Fitting a nanobody to an HTH cro/C1-type protein

The surface this nanobody covers is mostly helical, with a few loop residues alongside. An exposed phenylalanine and small alanine and serine side chains lie among acidic groups, offering both nonpolar surface and charge. It belongs to an HTH cro/C1-type domain-containing protein from Pseudomonadota.

The target sequence is: MITGSQCRAARALIDFSRERLAISAGVSIETIVHFERKLAKPSEDDVFALQSALETAGAVFISDNGRGIGVRLKFTKSEAKRISILENEGGIVASDRVP

The starting nanobody is: QVQLVESGGGVVQTGDSLMLSCTVSGHDFSLGYAGWFRQTPRKQREFVAAIGNFGTATIYGNSVKGRFTVSRDNAKNMVYLRMNSLKPEDTAVYFCAVIEGFSPRIRDAEGVAYWGQGTQVTVSS

In silico complex, binder last:
């Protein structure tokens, strides 16, 4: 399951507001705020829905396996066209692909 | 149309492991949540596990957490359930399930879009 920090980082990479994520995942904005600010632990069901919505939007989560945690953008040729509207594509810059 | 076919059920002993498979045909499997429910003769269908559309988000029922692992292979349109440390209480008919859309109500059988026919798992003492 993702952390609140991973949720916040993923939203930045895919250019989602908390409101957009709330609609996509069927989770309240307040739940997202508390999760991201480490104010409360959401239910497992809420975290599952948040993670699934972020992954569908193009986030790829790097699990904590002792080398750190993180987030990158999913990147393919066809997805590059679809991702063109994402303002903060820092993961794409780090993962630049050549034809 | 859409068909879900479970396999891998059978009779095993307490402490054994077993892996169930579910083949999904007739639908773009990569776009949905997938999961497993089980049913005993005297109870409603119980949530067992679910996995997100890209195979990294997982959630488990309390009675199976730490013993069961759900996975999926979208290239093969398959969903798996590995069951370790089986107990007599795990005896049930296991159903593959596909859920369309997003919702935190993953545990509710009423949210399932497609069901398999079920496969029997019997754990002997």
């Amino acid at each position: 399951m993702i952390t609140g920090s991973q949720c916040r980082a993923a939203r930045a990479l895919i250019d989602f507001s908390r409101e957009r994520l709330a609609i996509s995942a069927g989770v309240s904005i307040e739940t997202i705020v508390h999760f991201e600010r480490k104010l409360a632990k959401p239910s497992e069901d809420d975290v599952f829905a948040l993670q699934s919505a972020l992954e569908t939007a193009g986030a790829v989560f790097i699990s904590d396996n002792g080398r750190g945690i993180g987030v990158r953008l999913k990147f393919t040729k066809s997805e590059a066209k679809r991702i063109s509207i994402l303002e903060n594509e820092g993961g794409i810059v780090a993962s630049d692909r050549v034809p | 149309q859409v068909q879900l076919v479970e396999s891998g059920g059978g009779v095993v002993q307490t402490g054994d492991s077993l892996m169930l498979s579910c083949t999904v045909s007739g639908h773009d499997f990569s776009l949905g949540y997938a999961g497993w429910f089980r049913q005993t003769p005297r109870k409603q269908r119980e949530f067992v596990a679910a996995i997100g559309n890209f195979g990294t988000a997982t959630i488990y029922g309390n009675s199976v957490k730490g013993r069961f692992t759900v996975s999926r292979d979208n290239a093969k349109n398959m969903v798996y359930l590995r069951m370790n440390s089986l107990k007599p209480e795990d005896t049930a008919v296991y159903f593959c399930a596909v859920i369309e859309g997003f919702s935190p109500r993953i545990r509710d059988a009423e949210g399932v879009a497609y069901w398999g026919q079920g496969t029997q798992v019997t754990v002997s003492s």

All structures and outcomes here come from computer prediction, and none is measured. Numbering runs sequentially along each chain, without an antibody numbering scheme.

At the start, the binder's Tyr33 in CDR1 lies against target Phe48 and Ser52. CDR2 runs from target Glu44 to Thr56, while CDR3 reaches across to the region around Gly26. Binder Lys65 forms a salt bridge with target Glu44, and binder Arg107 with Glu44 and Asp45. Each mutant alters the working design, meaning the best nanobody so far, and is compared with it.

Problem: After changing glycine 111 to isoleucine, how well does this binder bind?

Solution: Probably better than before, by the prediction, and the mutation is carried forward. Neither residue at this CDR3 position keeps in touch with the target. Elsewhere, binder Phe54 gains contact with target Lys74, and binder Pro104 with target Asp46. Isoleucine allows fewer backbone shapes than glycine, so it may help indirectly by steadying the loop.

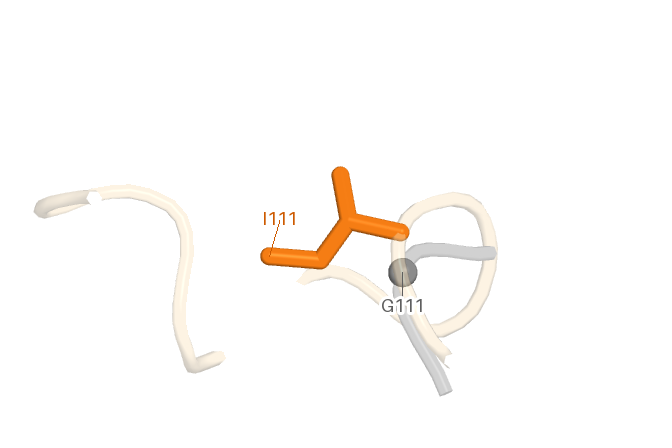
Glycine 111 to isoleucine, with the old side chain gray and the new one orange; target residues are blue in these close-ups, but none is near enough to appear here. These views use one predicted model apiece and draw its polar contacts as dashes; the description keeps to bonds found in a majority of the models.

Problem: Is glycine 101 to arginine a favourable change for binding?

Solution: It is predicted to be neutral, so the working design stays. This CDR3 position has no lasting target contact before or after. A positive charge might seem to suit an acidic surface, but the arginine finds no steady partner there.

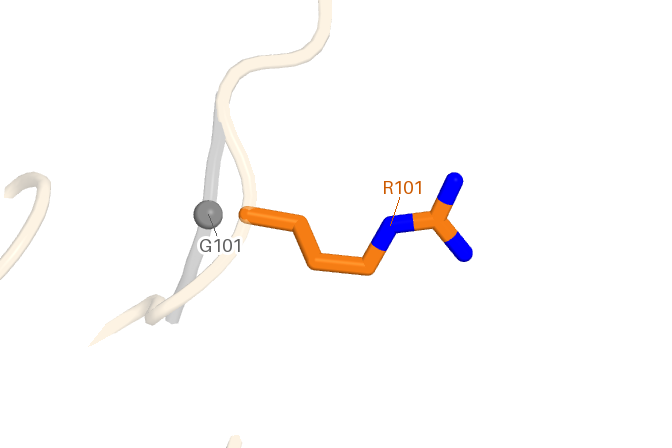
Glycine 101 to arginine, with no target residue close enough to draw.

Problem: Does tyrosine 33 to phenylalanine raise, lower or preserve binding?

Solution: It preserves predicted binding and is not adopted. Both CDR1 rings rest against target Phe48 and Ser52. They differ only by tyrosine's hydroxyl, which appears to add little.

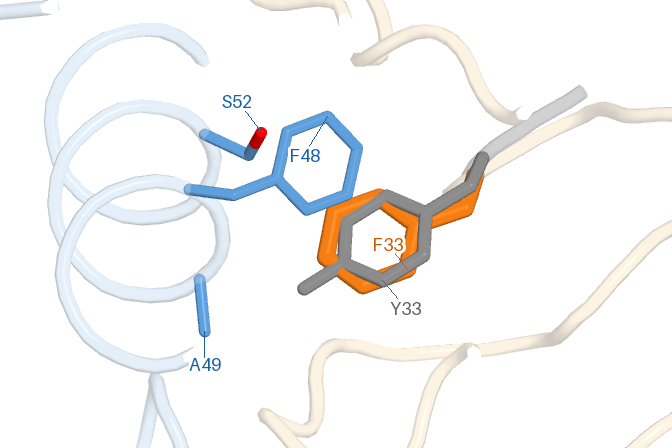
Tyrosine 33 to phenylalanine beside target Phe48, Ala49 and Ser52.

Problem: Is the effect of phenylalanine 54 to tyrosine on affinity enhancing, neutral or detrimental?

Solution: Neutral in the model, so phenylalanine stays. Either ring at this CDR2 position lies against target Glu55, Thr56 and Lys74. These polar neighbours accommodate the added hydroxyl, but it forms no steady hydrogen bond with them.

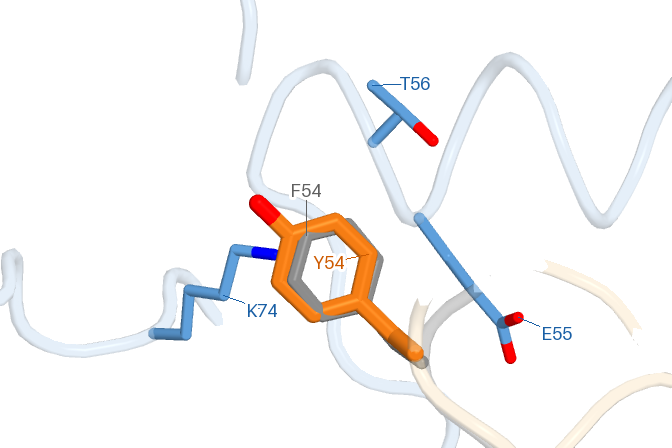
Phenylalanine 54 to tyrosine beside target Glu55, Thr56 and Lys74.

Problem: After changing asparagine 53 to lysine and proline 104 to leucine, how well does the nanobody bind?

Solution: Far less well, the prediction suggests, and both mutations are dropped. In the working design, Asn53 in CDR2 hydrogen-bonds to target Thr56, and Pro104 in CDR3 nestles against target Gly26, Val27, Asp45, Asp46 and Ala49. The mutant cannot be placed reliably on the target. Losing proline's compact, rigid ring is a plausible cause, but the lysine could also be responsible.

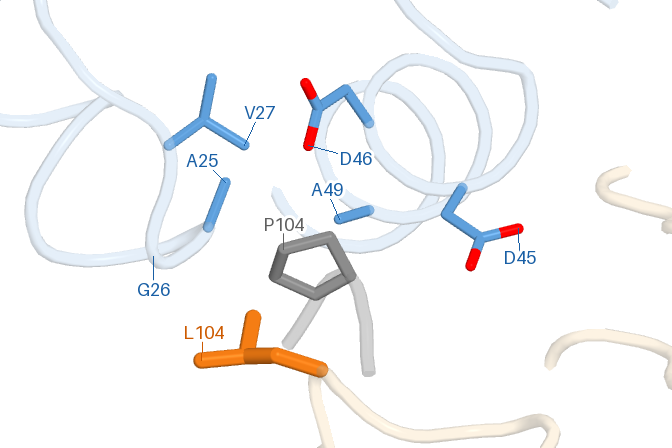
Proline 104 to leucine among target Ala25, Gly26, Val27, Asp45, Asp46 and Ala49.

Problem: Are tyrosine 33 to tryptophan and phenylalanine 102 to methionine favourable together?

Solution: No, the pair is predicted to be unfavourable and is set aside. Trp33 keeps target Phe48 and Ser52, adds Ala49 and hydrogen-bonds to Ser52. In CDR3, Met102 keeps target Ser52 and Ala53 but trades Thr56 for Ala25, while binder Pro104 loses target Val27. The new hydrogen bond evidently does not ensure a better fit, though neither mutation can be blamed alone.

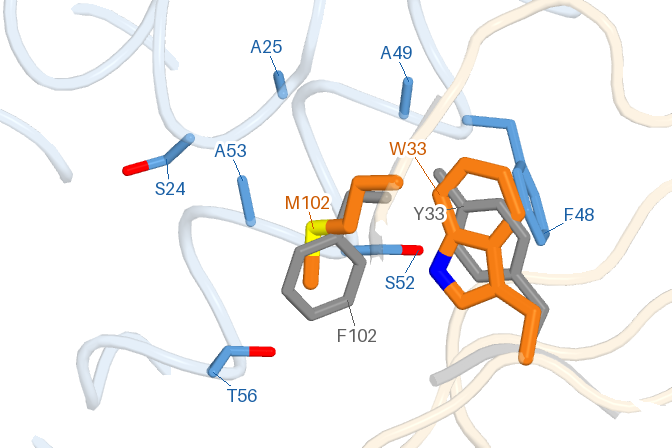
Tyrosine 33 to tryptophan and phenylalanine 102 to methionine near target Ala25, Phe48, Ala49, Ser52, Ala53 and Thr56.

Problem: Does phenylalanine 102 to isoleucine raise, lower or preserve binding?

Solution: It raises predicted binding and joins the working design. Isoleucine keeps the ring's contacts with target Ser52, Ala53 and Thr56 and adds Ala25 and Ala49, although binder Pro104 lets go of target Asp46. A compact, branched side chain may settle among these small residues more snugly than a flat ring.

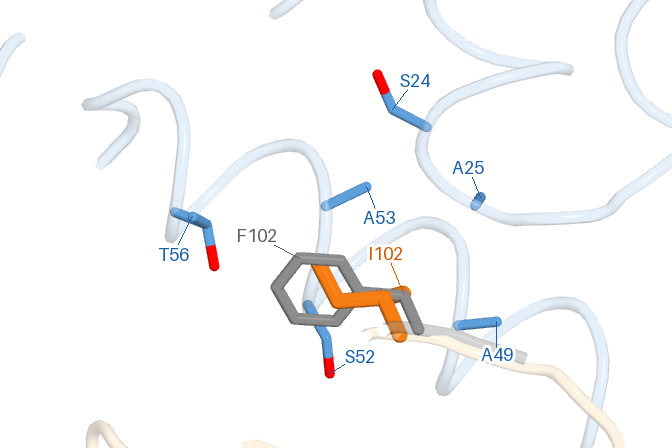
Phenylalanine 102 to isoleucine among target Ser24, Ala25, Ala49, Ser52, Ala53 and Thr56.

Problem: How would you classify the effect of serine 103 to valine on affinity?

Solution: Strongly detrimental in the model, so serine stays. This CDR3 residue only grazes target Ala25 and Ala49, yet with valine the complex has no dependable arrangement. Such light contacts do not explain the loss. Valine's branching may crowd the interface or distort the loop between binder Ile102 and Pro104.

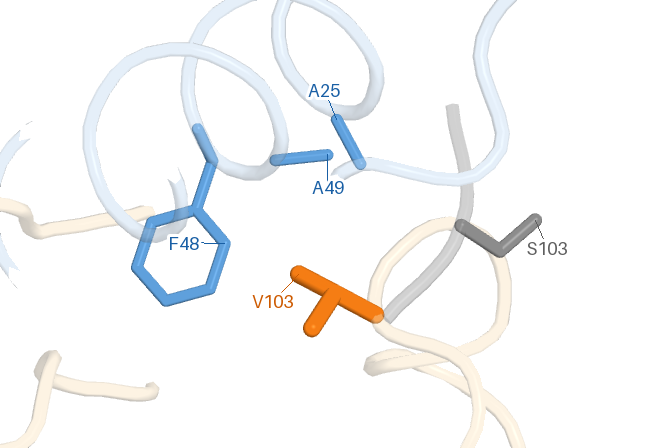
Serine 103 to valine near target Ala25, Phe48 and Ala49.

Problem: After changing phenylalanine 54 to lysine and isoleucine 102 to tyrosine, how well does the nanobody bind?

Solution: Much less well by prediction, and neither is kept. Binder Phe54 normally meets target Glu55, Thr56 and Lys74, and Ile102 fills the alanine-rich patch, but the mutant's position is uncertain. Tyrosine may be too long for that patch, even though phenylalanine is accommodated, or the lysine may be repelled by target Lys74. The pair cannot separate these possibilities.

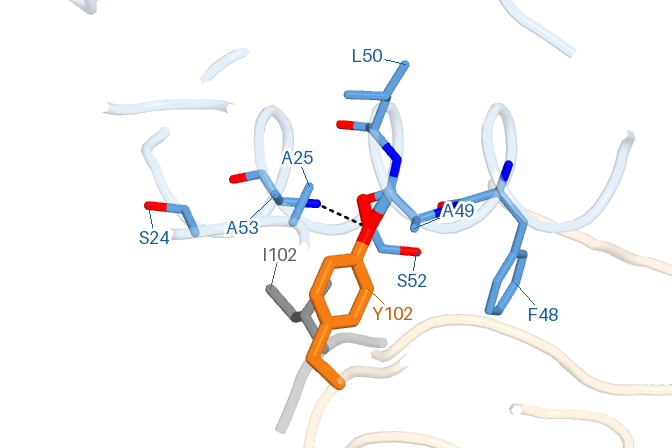
Isoleucine 102 to tyrosine near target Ser24, Ala25, Phe48, Ala49, Ser52 and Ala53.

Problem: Do isoleucine 51 to proline and glycine 52 to glutamate favour binding?

Solution: No, they are predicted to be very unfavourable and are discarded. Both original CDR2 residues just brush target Phe48, and no trustworthy complex emerges for the mutant. Proline could disrupt the strand leading into the loop, while glutamate brings bulk and charge close to a nonpolar ring. Either might do the damage.

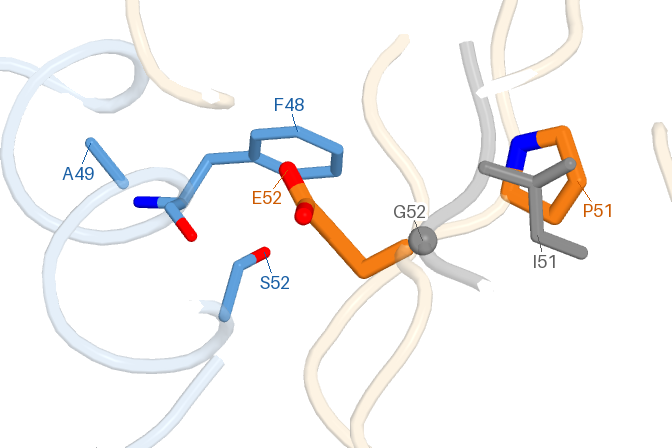
Isoleucine 51 to proline and glycine 52 to glutamate, laid onto the earlier design's pose near target Phe48, Ala49 and Ser52.

Problem: Does asparagine 53 to serine raise, lower or preserve binding?

Solution: It preserves computed binding, and the working design is unchanged. By now binder Asn53 only skims target Thr56, and serine does the same. Exchanging these small polar groups seems to leave little to gain or lose.

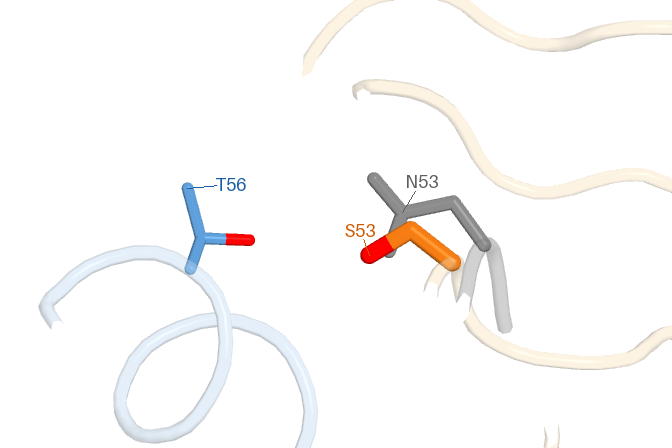
Asparagine 53 to serine beside target Thr56.

Problem: Is isoleucine 106 to threonine enhancing, neutral or detrimental for affinity?

Solution: Severely detrimental in the prediction, so it is rejected. Ile106 in CDR3 presses against target Phe48, whereas the threonine mutant has no convincing placement. Threonine is similarly branched but smaller and polar, which suggests that the target's ring needs a substantial hydrophobic partner here.

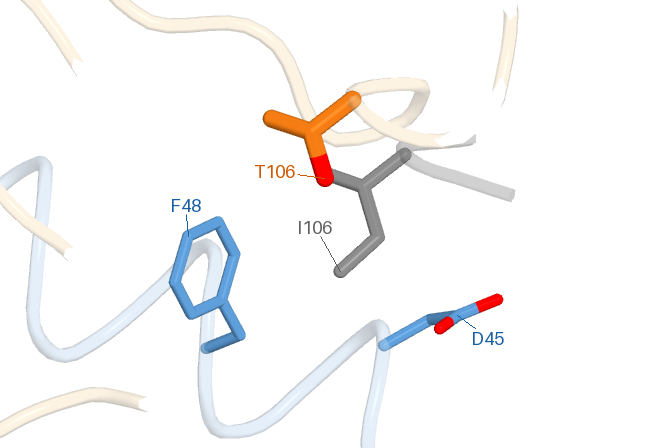
Isoleucine 106 to threonine beside target Asp45 and Phe48.

Problem: After changing leucine 31 to serine, how well does the nanobody bind?

Solution: Probably about as well as before, the model indicates, and leucine stays. Neither side chain at this CDR1 position holds a target contact. Unlike at position 106, replacing a hydrophobic group with a polar one uncovers nothing on the target.

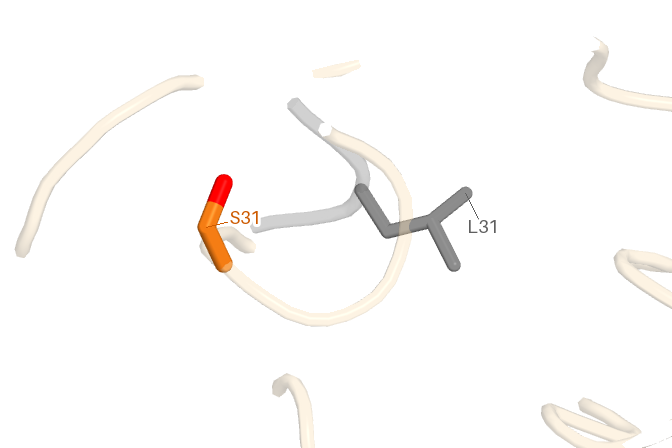
Leucine 31 to serine, with the old binder laid onto the new pose and no target residue near enough to draw.

Problem: Are asparagine 53 to tryptophan and isoleucine 106 to phenylalanine favourable together?

Solution: Yes, they are predicted to be favourable, and both are carried forward. Phe106 keeps target Phe48 and adds Asp45, while Trp53 has no steady target contact. Elsewhere in CDR2, Ala50 now touches target Phe48, and the backbones of binder Thr56 and Ala57 hydrogen-bond to target Glu55, which binder Phe54 releases. Better cover for Phe48 and a resettled CDR2 could both contribute, but this mutant cannot divide the credit.

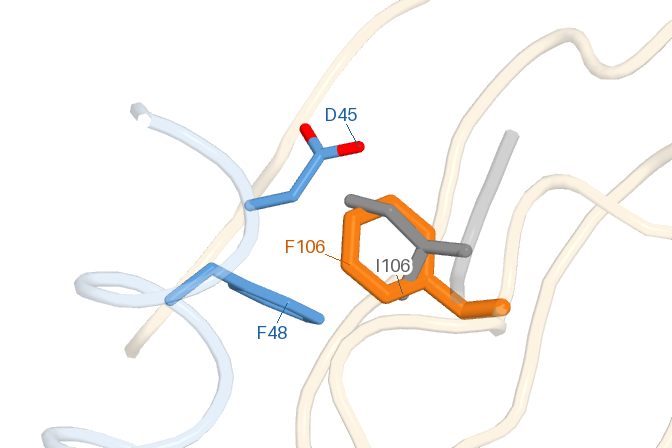
Isoleucine 106 to phenylalanine beside target Asp45 and Phe48.

Problem: Does changing the binder's threonine 56 to glutamate raise, lower or preserve binding?

Solution: It preserves modelled binding and is not taken up. Threonine hydrogen-bonds to target Glu55 through both side chain and backbone, and glutamate keeps only the backbone bond. That bond may be the more important one, since even a like charge nearby is tolerated.

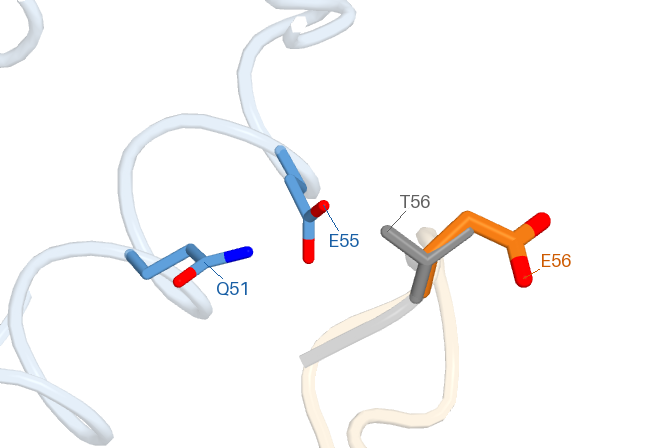
Binder threonine 56 to glutamate near target Gln51 and Glu55.

Problem: How would you classify the effect of isoleucine 59 to serine on affinity?

Solution: Detrimental by prediction, so isoleucine remains. This CDR2 side chain spans target Met1, Glu44, Asp45 and Phe48, while serine reaches only Phe48. Acidic residues have carbon-rich stems to lean on, and serine is probably too short to cover them.

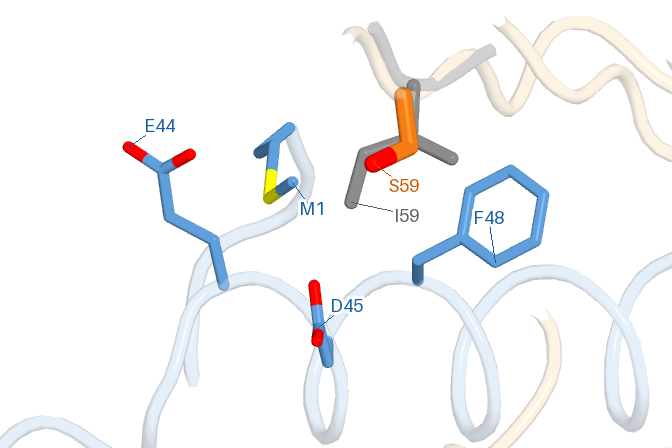
Isoleucine 59 to serine near target Met1, Glu44, Asp45 and Phe48.

Problem: After changing phenylalanine 54 to glycine, how well does the nanobody bind?

Solution: About as well as before in the prediction, and the working design stands. Removing the ring loses the contact with target Thr56, but the backbone hydrogen bond to target Lys74 survives. In this design the ring appears dispensable.

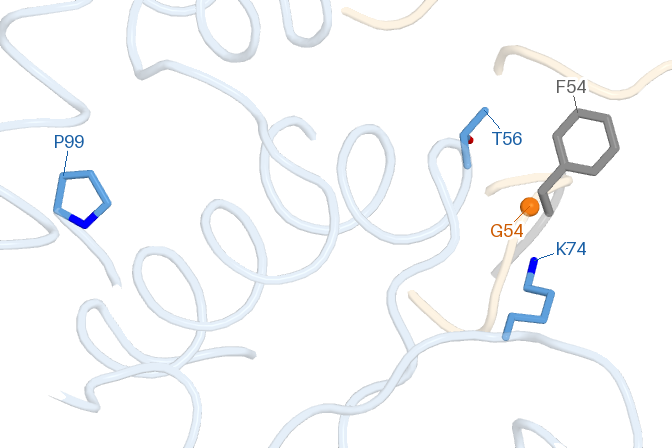
Phenylalanine 54 to glycine near target Thr56, Lys74 and Pro99.

Problem: Is tryptophan 53 to serine a favourable change for binding?

Solution: No, it is predicted to be strongly unfavourable, and tryptophan stays. Serine lightly touches target Thr56 and binder Phe54 regains target Glu55, but the backbone hydrogen bonds from binder Thr56 and Ala57 to Glu55 disappear. Tryptophan may therefore hold CDR2 in shape without steadily touching the target itself. Serine is harmless as a replacement for asparagine in the earlier design, so its cost here probably reflects the loss of that support.

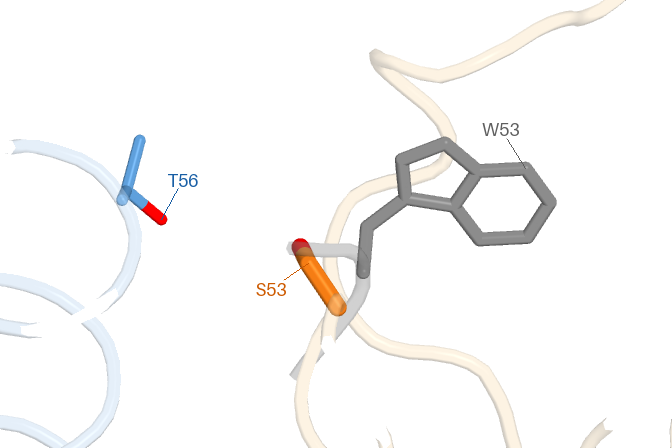
Tryptophan 53 to serine beside target Thr56.

The best design overall carries glycine 111 to isoleucine, phenylalanine 102 to isoleucine, asparagine 53 to tryptophan and isoleucine 106 to phenylalanine. It is predicted to bind far better than the start, with moderate confidence in the modelled interface.

Its sequence is: QVQLVESGGGVVQTGDSLMLSCTVSGHDFSLGYAGWFRQTPRKQREFVAAIGWFGTATIYGNSVKGRFTVSRDNAKNMVYLRMNSLKPEDTAVYFCAVIEGISPRFRDAEIVAYWGQGTQVTVSS

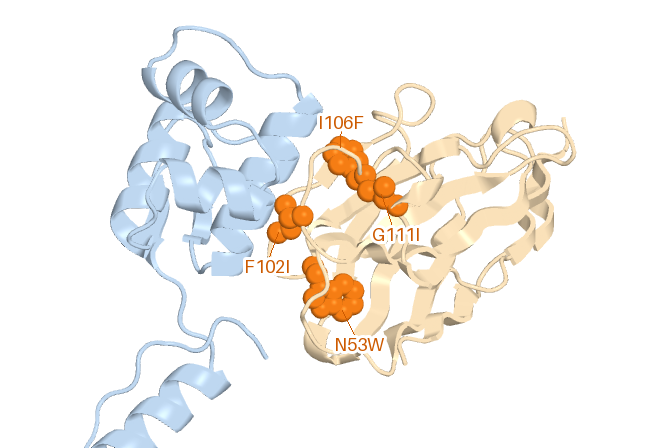
The whole final complex, with the target pale blue, the binder pale orange and the side chains that differ from the start as orange spheres.

The predictions favour hydrophobic cover around target Phe48: an aromatic ring at binder position 33, isoleucine at 59, and a sizeable nonpolar residue at 106. The target's alanine-rich patch suits isoleucine at binder position 102, followed by the original Ser103 and Pro104. Target Glu55 and Lys74 accept hydrogen bonds involving the CDR2 backbone, leaving some freedom in the side chains at binder positions 54 and 56. Binder Lys65 and Arg107 pair with the acidic edge at target Glu44 and Asp45, though no mutant tests them. Trp53 and Ile111 are favoured too, apparently as supports for their loops.

The predictions argue against small polar residues at binder positions 59 and 106, valine at 103, and trading Trp53 for serine. More tentatively, because they fail only in pairs, they also discourage proline at 51, glutamate at 52, tyrosine or methionine at 102, and leucine at 104.